# Variants of a nanobody designed against Cucurbita 16 kDa phloem protein 1

Target, 16 kDa phloem protein 1 from Cucurbita: MGMGMMEVHLISGKGLQAHDPLNKPIDPYAEINFKGQERMSKVAKNAGPNPLWDEKFKFLAEYPGSGGDFHILFKVMDHDAIDGDDYIGDVKIDVKNLLAEGVRKGKSEMPPRMYHVLAHKIHFKGEIEVGVSFKLQGGGGCGGCYPWEN

Starting nanobody, numbered sequentially along the chain: QVQLQESGGGLVQPGGSLRLSCAASGFIFSFSYMYWVRQAPEKGLEWVSTIDEDGGNTYYKDSVKGRFTVSRDNAKNTLYLQMNSLKPEDAAQYYCAKGIPISIDEDPSRFRETYRGQGTQVTVSS

Co-folded model of the target and the binder:
């Protein structure tokens, strides 16, 4: 069992589509959940379908821990101050192998790549660019760190 | 049901110290960012401090930095605010809050508040 810090880099979106695409610019943002830890990105105001967030989010991560579900859940939304926010779609990223490798080796990463945004699991609504990294903290405690560990 | 109960307020002289506590229940405390906010009479709600899930990162309003220390004890489900070198402008009702951080690295004062306690009064009189 190991515990560490997982970092999610939410970089950009591409081709994001609201459910009503009548030439209205969208203001995309993401809600991110991992093991009940919740984060929100800034709203990319006036960004339209290709936002640039370039934000990093830190999560406590444990492996193997108490559960078998190791997905990061992204909910991509369109902010609308007047009519309420609209759902665009979801992304699930499985990080089980990332965490397993990170606990074994002290660190691990999934380089940035594009992930499909799916409304109701089947309707393609664009993509988001996400990278994920993990660094084990229990093996590298600063006051007692061994110099050859990450 | 979520509950946040603040305590430890009171009357102090300028330069004095107080330690606020916030007892939490009804949610998994260690999964949540926690916040201290305050409200002086005839003023709006003001962000004071933010602490992440394990206490590894803490953030402060500039005017309290160096004087206030936020901490948490996840084994006791308790949030703390140590307030030193208190000034008259620190007098306010202090609330602890549960929230979802919004772009924490850009602005640690931005969050979606999901619950806020009833508060505890801090009075600083000269």

All structures and effects described here are computed predictions, and none has been confirmed by experiment.

Candidate 1. With asparagine in place of the binder's Ser103, predicted binding to the target is worse. In the starting design, this CDR3 serine pairs its backbone with that of target Met40 and also hydrogen-bonds to target Glu55 and the backbone of Lys42. The longer amide may not fit this arrangement, although the candidate has no reliable pose to confirm it. The starting design remains the parent sequence.

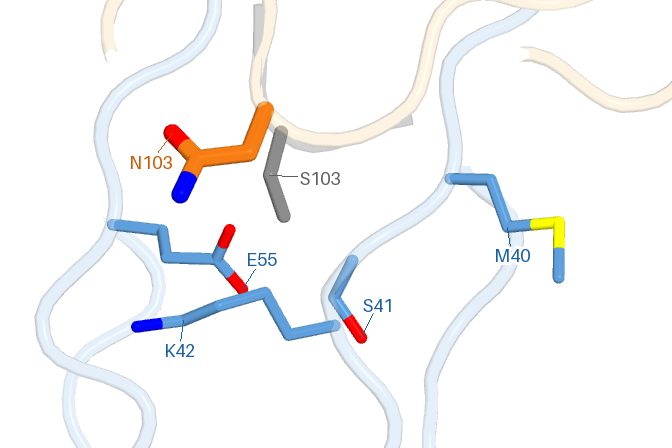
Asparagine (orange) in place of binder Ser103 (gray), with target Met40, Ser41, Lys42 and Glu55 in blue. In every panel, a dashed line is a polar contact in that particular model; the text counts only contacts that most of the models share.

Candidate 2. Modeling suggests that, with glutamine in place of Glu53, the binder loses affinity. This CDR2 glutamate forms a salt bridge with target Arg39, whereas the glutamine variant cannot be placed with confidence. Glutamine has nearly the same shape but no charge, so the charge probably matters. The swap is dropped.

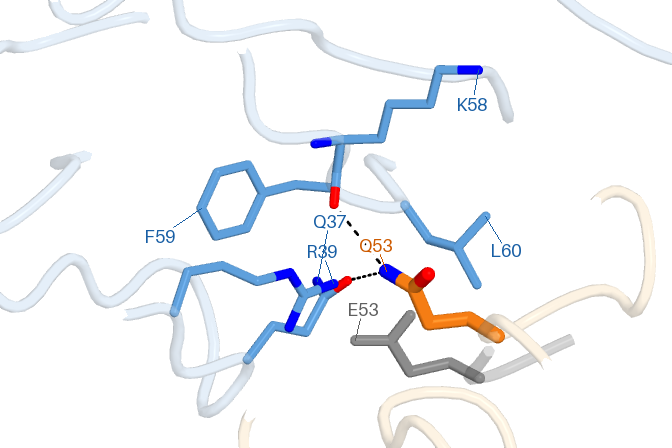
Glutamine in place of binder Glu53, with target Gln37, Arg39 and Leu60.

Candidate 3. The computed effect of threonine in place of the binder's Phe31 is strongly favorable. The phenylalanine, in CDR1, rests against target Lys35, while threonine only grazes Lys35, Gly36 and Gln37. Such light contacts do not by themselves explain so large a gain. Possibly a small polar residue suits this polar stretch better than a bulky aromatic ring. This candidate becomes the parent sequence.

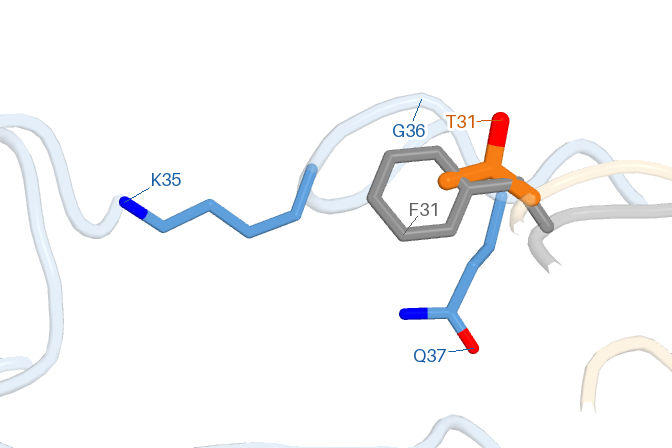
Threonine in place of binder Phe31, with target Lys35, Gly36 and Gln37.

Candidate 4. With tryptophan in place of Ser103, the binder is predicted to hold the target far less firmly. No dependable pose emerges. Serine sits close enough to target Met40 for their backbones to hydrogen-bond, and a large indole ring may force the chains apart. The parent sequence is kept.

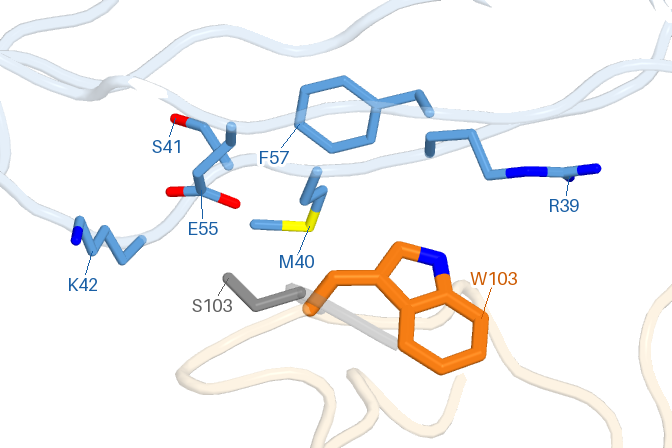
Tryptophan in place of binder Ser103, overlaid on the parent's pose, with target Met40, Lys42, Glu55 and Phe57.

Candidate 5. Alanine in place of Thr31 is expected to leave the binder attached much less tightly. Threonine makes only glancing contact with target Lys35, Gly36 and Gln37, and the alanine variant's placement is uncertain, so the contacts hardly account for the loss. The result suggests that small size is not enough here, and that threonine's hydroxyl or branched shape contributes. Thr31 stays.

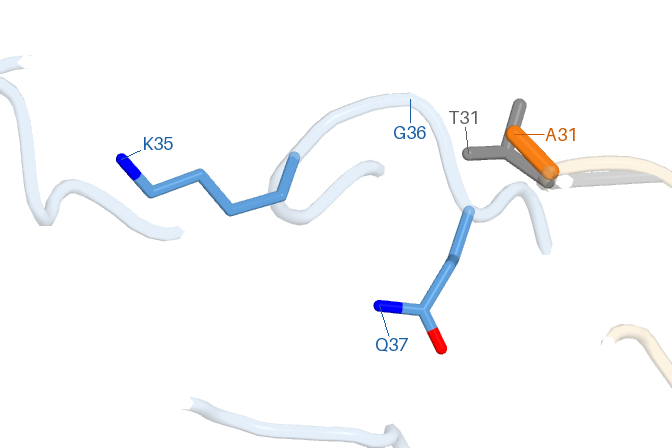
Alanine in place of binder Thr31, overlaid on the parent's pose, with target Lys35, Gly36 and Gln37.

Candidate 6. Under two binder swaps, aspartate in place of Glu53 and leucine in place of Pro101, modeled binding is far worse. In the parent sequence, Glu53 touches target Gln37 and pairs with Arg39, while Pro101 in CDR3 makes a backbone hydrogen bond with target Met40. The candidate yields no trustworthy pose. Aspartate may be too short for the salt bridge, or losing proline may loosen the loop, but the two effects cannot be separated. Neither swap is kept.

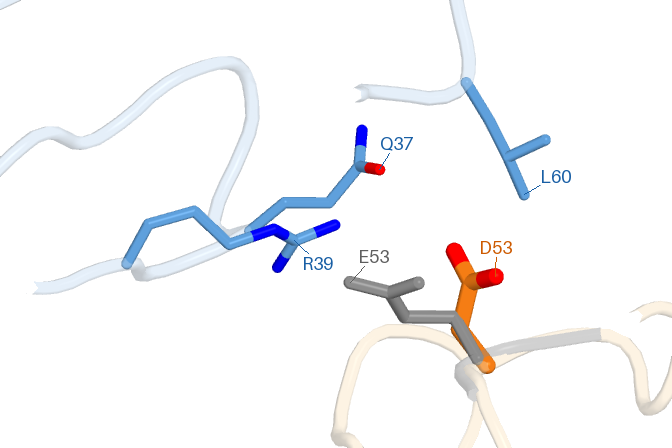
Aspartate in place of binder Glu53, overlaid on the parent's pose, with target Gln37, Arg39 and Leu60.

Candidate 7. Modeling suggests that, with valine in place of Ser103, the binder gains affinity. Valine keeps the backbone bond to target Met40 and trades serine's other hydrogen bonds for packing against target Ser41, Glu55 and Phe57. Elsewhere, binder Lys98 and Asp105 gain salt bridges with target Glu38 and Lys58, respectively, and binder Ile102 now reaches target Lys42. Valine is compact, nonpolar and favors an extended backbone, which may explain why it suits a site beside a target strand where asparagine and tryptophan do not. This candidate becomes the parent sequence.

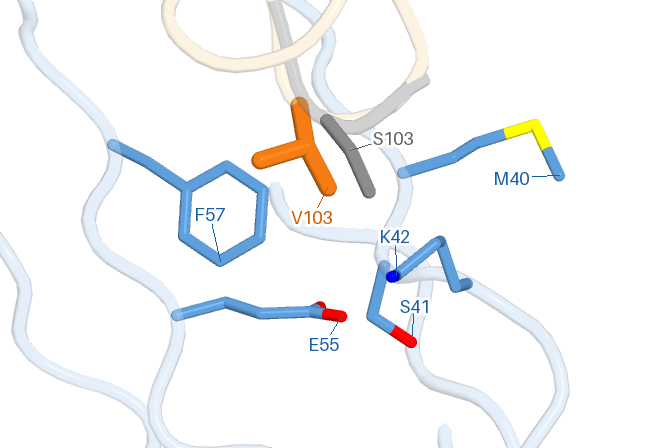
Valine in place of binder Ser103, with target Met40, Ser41, Glu55 and Phe57.

Candidate 8. The predicted effect of serine in place of the binder's Glu53 is strongly detrimental. Glutamate lies against target Gln37 and bridges to Arg39, and with serine the binder has no well-defined placement. A short, neutral side chain cannot form that salt bridge, which, together with the glutamine result, points to a need for negative charge. Glu53 stays.

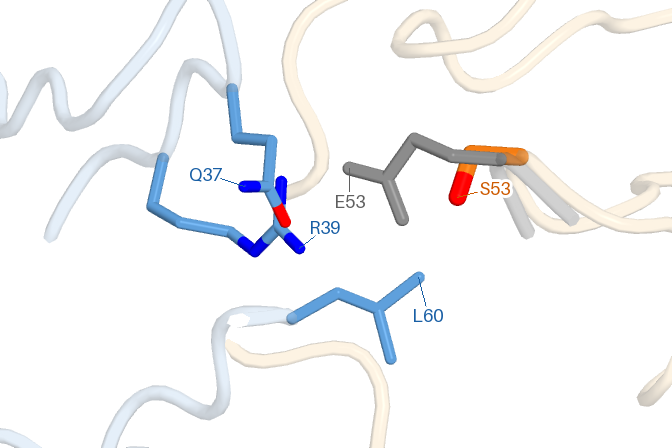
Serine in place of binder Glu53, with target Gln37, Arg39 and Leu60.

Candidate 9. With aspartate in place of Glu106, the binder is predicted to hold the target about as firmly. At this CDR3 position, either acid lies against target Lys42 and forms a salt bridge with it. The flexible lysine can presumably accommodate the shorter partner. The parent sequence is unchanged.

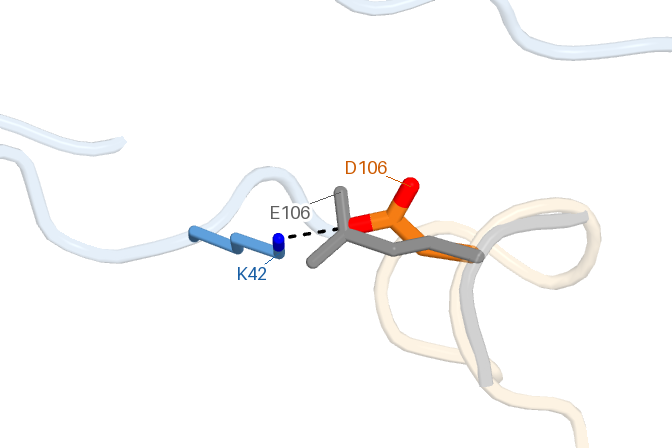
Aspartate in place of binder Glu106, with target Lys42.

Candidate 10. Threonine in place of Ile100 is expected to leave the binder attached less tightly. This CDR3 isoleucine lies across target Glu38, Arg39 and Met40. Threonine still touches all three and adds a hydrogen bond to Glu38, but binder Val103 loses contact with target Ser41. The new bond apparently does not make up for the smaller nonpolar surface, and the swap is dropped.

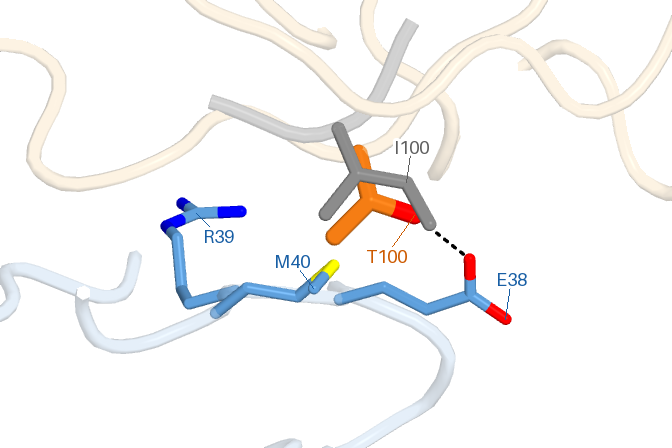
Threonine in place of binder Ile100, with target Glu38, Arg39 and Met40.

Candidate 11. With leucine in place of the binder's Ile102, computed binding is far worse. The isoleucine, also in CDR3, sits against target Met40 and Lys42, while the leucine variant cannot be positioned reliably. The two residues match in size and are similarly hydrophobic, so isoleucine's branching next to the backbone is likely what fits. Ile102 stays.

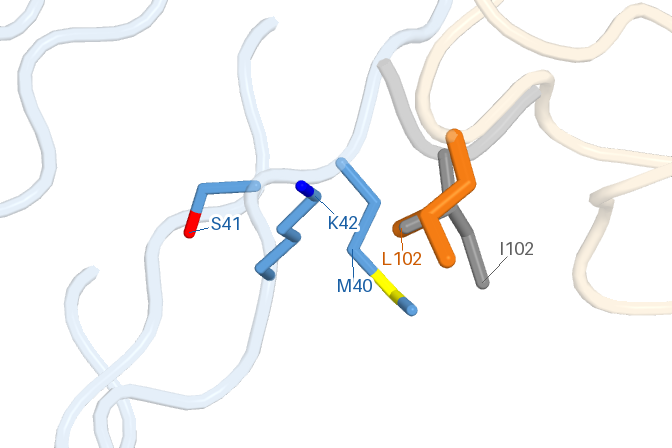
Leucine in place of binder Ile102, with target Met40, Ser41 and Lys42.

Candidate 12. Modeling suggests that, with threonine in place of Asp54 and aspartate in place of Glu106, the binder gains affinity. In CDR2, Asp54 presses against target Leu60, which threonine only brushes. Binder Asp106 preserves the packing and salt bridge with target Lys42. Because Asp106 alone is about neutral in candidate 9, the gain probably comes from Thr54, by itself or in combination. The contacts offer no clear reason, though removing a charge from beside a leucine may help. Both swaps enter the parent sequence.

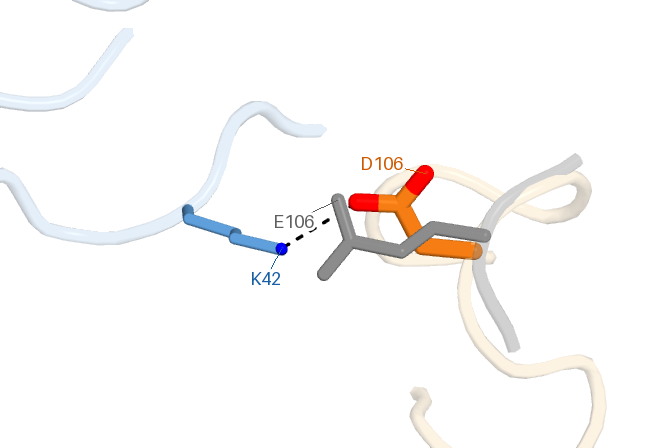
Aspartate in place of binder Glu106, shown with the target's Lys42.

Candidate 13. The modeled effect of histidine in place of both Lys98 and Val103 in the binder is strongly detrimental. In the parent sequence, Lys98 in CDR3 pairs with target Glu38, and Val103 bonds to the backbone of target Met40 while nestling against Ser41, Glu55 and Phe57. The candidate's own pose is uncertain. Histidine is mostly uncharged at neutral pH and bulkier than valine, so either swap could be responsible. Neither is kept.

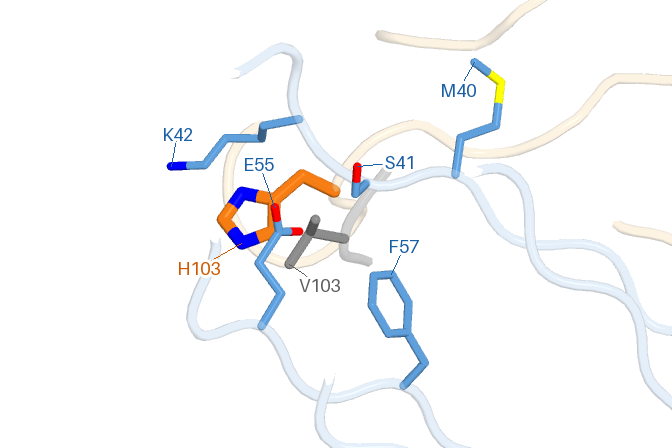
Histidine in place of binder Val103, with target Met40, Ser41, Glu55 and Phe57.

Candidate 14. With serine in place of Ile100, the binder is predicted to hold the target far less firmly. It also adopts a different pose. Where isoleucine spans target Glu38, Arg39 and Met40, serine touches only Glu38 and hydrogen-bonds to its backbone. The decline from isoleucine through threonine to serine suggests that nonpolar bulk here helps seat the loop. Ile100 stays.

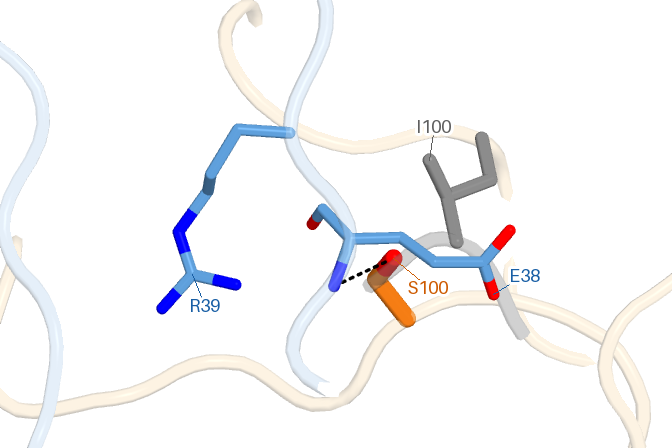
Serine in place of binder Ile100, with the parent overlaid on the new pose, beside target Glu38 and Arg39.

Candidate 15. Asparagine in place of Thr31, together with alanine in place of Gly55, is expected to leave the binder attached less tightly. In the current parent sequence, Thr31 touches target Gly36 and hydrogen-bonds to its backbone. Asparagine keeps the contact without the bond, and the salt bridge from binder Lys98 to target Glu38 also disappears. Neither residue at binder position 55 contacts the target consistently, although replacing glycine could strain CDR2. The loss cannot be assigned to one swap, and both are dropped.

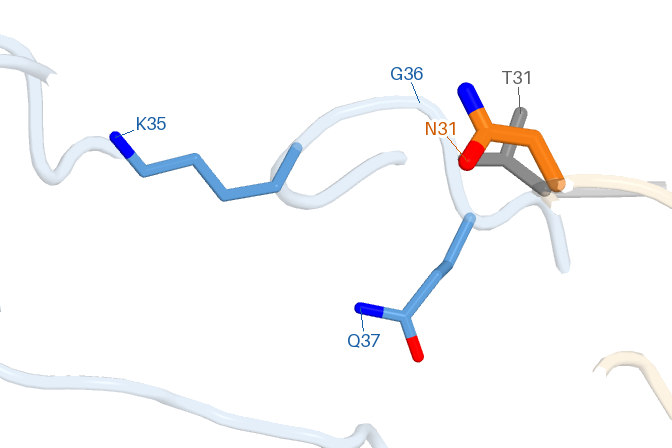
Asparagine in place of binder Thr31, with target Lys35, Gly36 and Gln37.

Candidate 16. With histidine in place of both Thr31 and Glu53 in the binder, predicted binding is far worse. The original residues supply a hydrogen bond to target Gly36 and the salt bridge with target Arg39, and the candidate gives no reliable pose. Earlier results make both a ring at position 31 and the lost charge at position 53 plausible causes, but this candidate does not distinguish them. The parent sequence is kept.

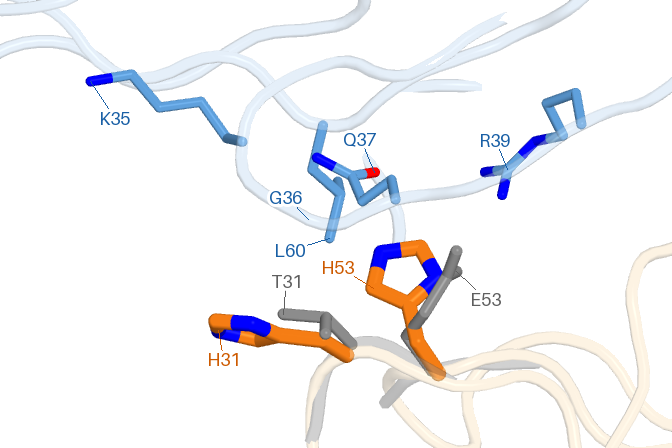
Histidine in place of binder Thr31 and Glu53, overlaid on the parent's pose, with target Lys35, Gly36, Gln37 and Arg39.

The best design overall is candidate 12, which is predicted to bind far better than the start and has a confidently modeled interface. It carries threonine in place of Phe31 and of Asp54, valine in place of Ser103, and aspartate in place of Glu106.

Final sequence: QVQLQESGGGLVQPGGSLRLSCAASGFIFSTSYMYWVRQAPEKGLEWVSTIDETGGNTYYKDSVKGRFTVSRDNAKNTLYLQMNSLKPEDAAQYYCAKGIPIVIDDDPSRFRETYRGQGTQVTVSS

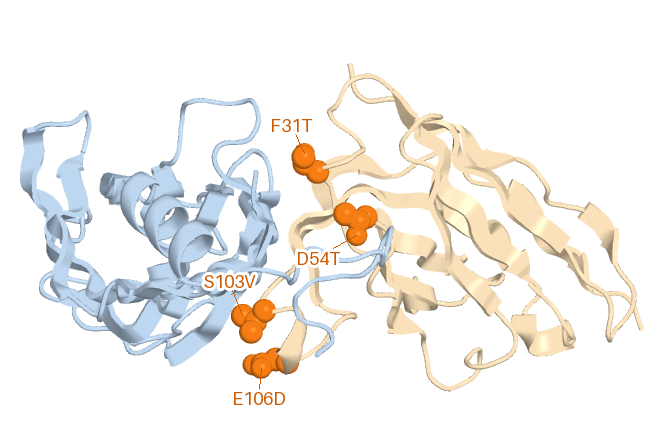
The whole final complex, with the target in pale blue, the binder in pale orange and the side chains that differ from the start as orange spheres.

The predictions favor a binder whose CDR3 runs along the target from Glu38 to Lys42, with binder Pro101 and Val103 making backbone hydrogen bonds to target Met40. This stretch does best with nonpolar side chains that branch next to the backbone: isoleucine at positions 100 and 102 and valine at 103. Complementary charges surround it, with binder Glu53 facing target Arg39, Lys98 facing target Glu38, Asp105 facing target Lys58, and either acid at 106 facing target Lys42. Of these pairs, only the first is shown to matter by single swaps. Threonine is preferred at binder position 31, beside target Gly36, and, in the company of Asp106, at position 54, near target Leu60.

The predictions disfavor removing the binder's charge at position 53, placing smaller polar residues at 100, using leucine at 102, and putting asparagine or tryptophan at 103. At position 31, both bulky phenylalanine and minimal alanine are expected to bind far less well than threonine.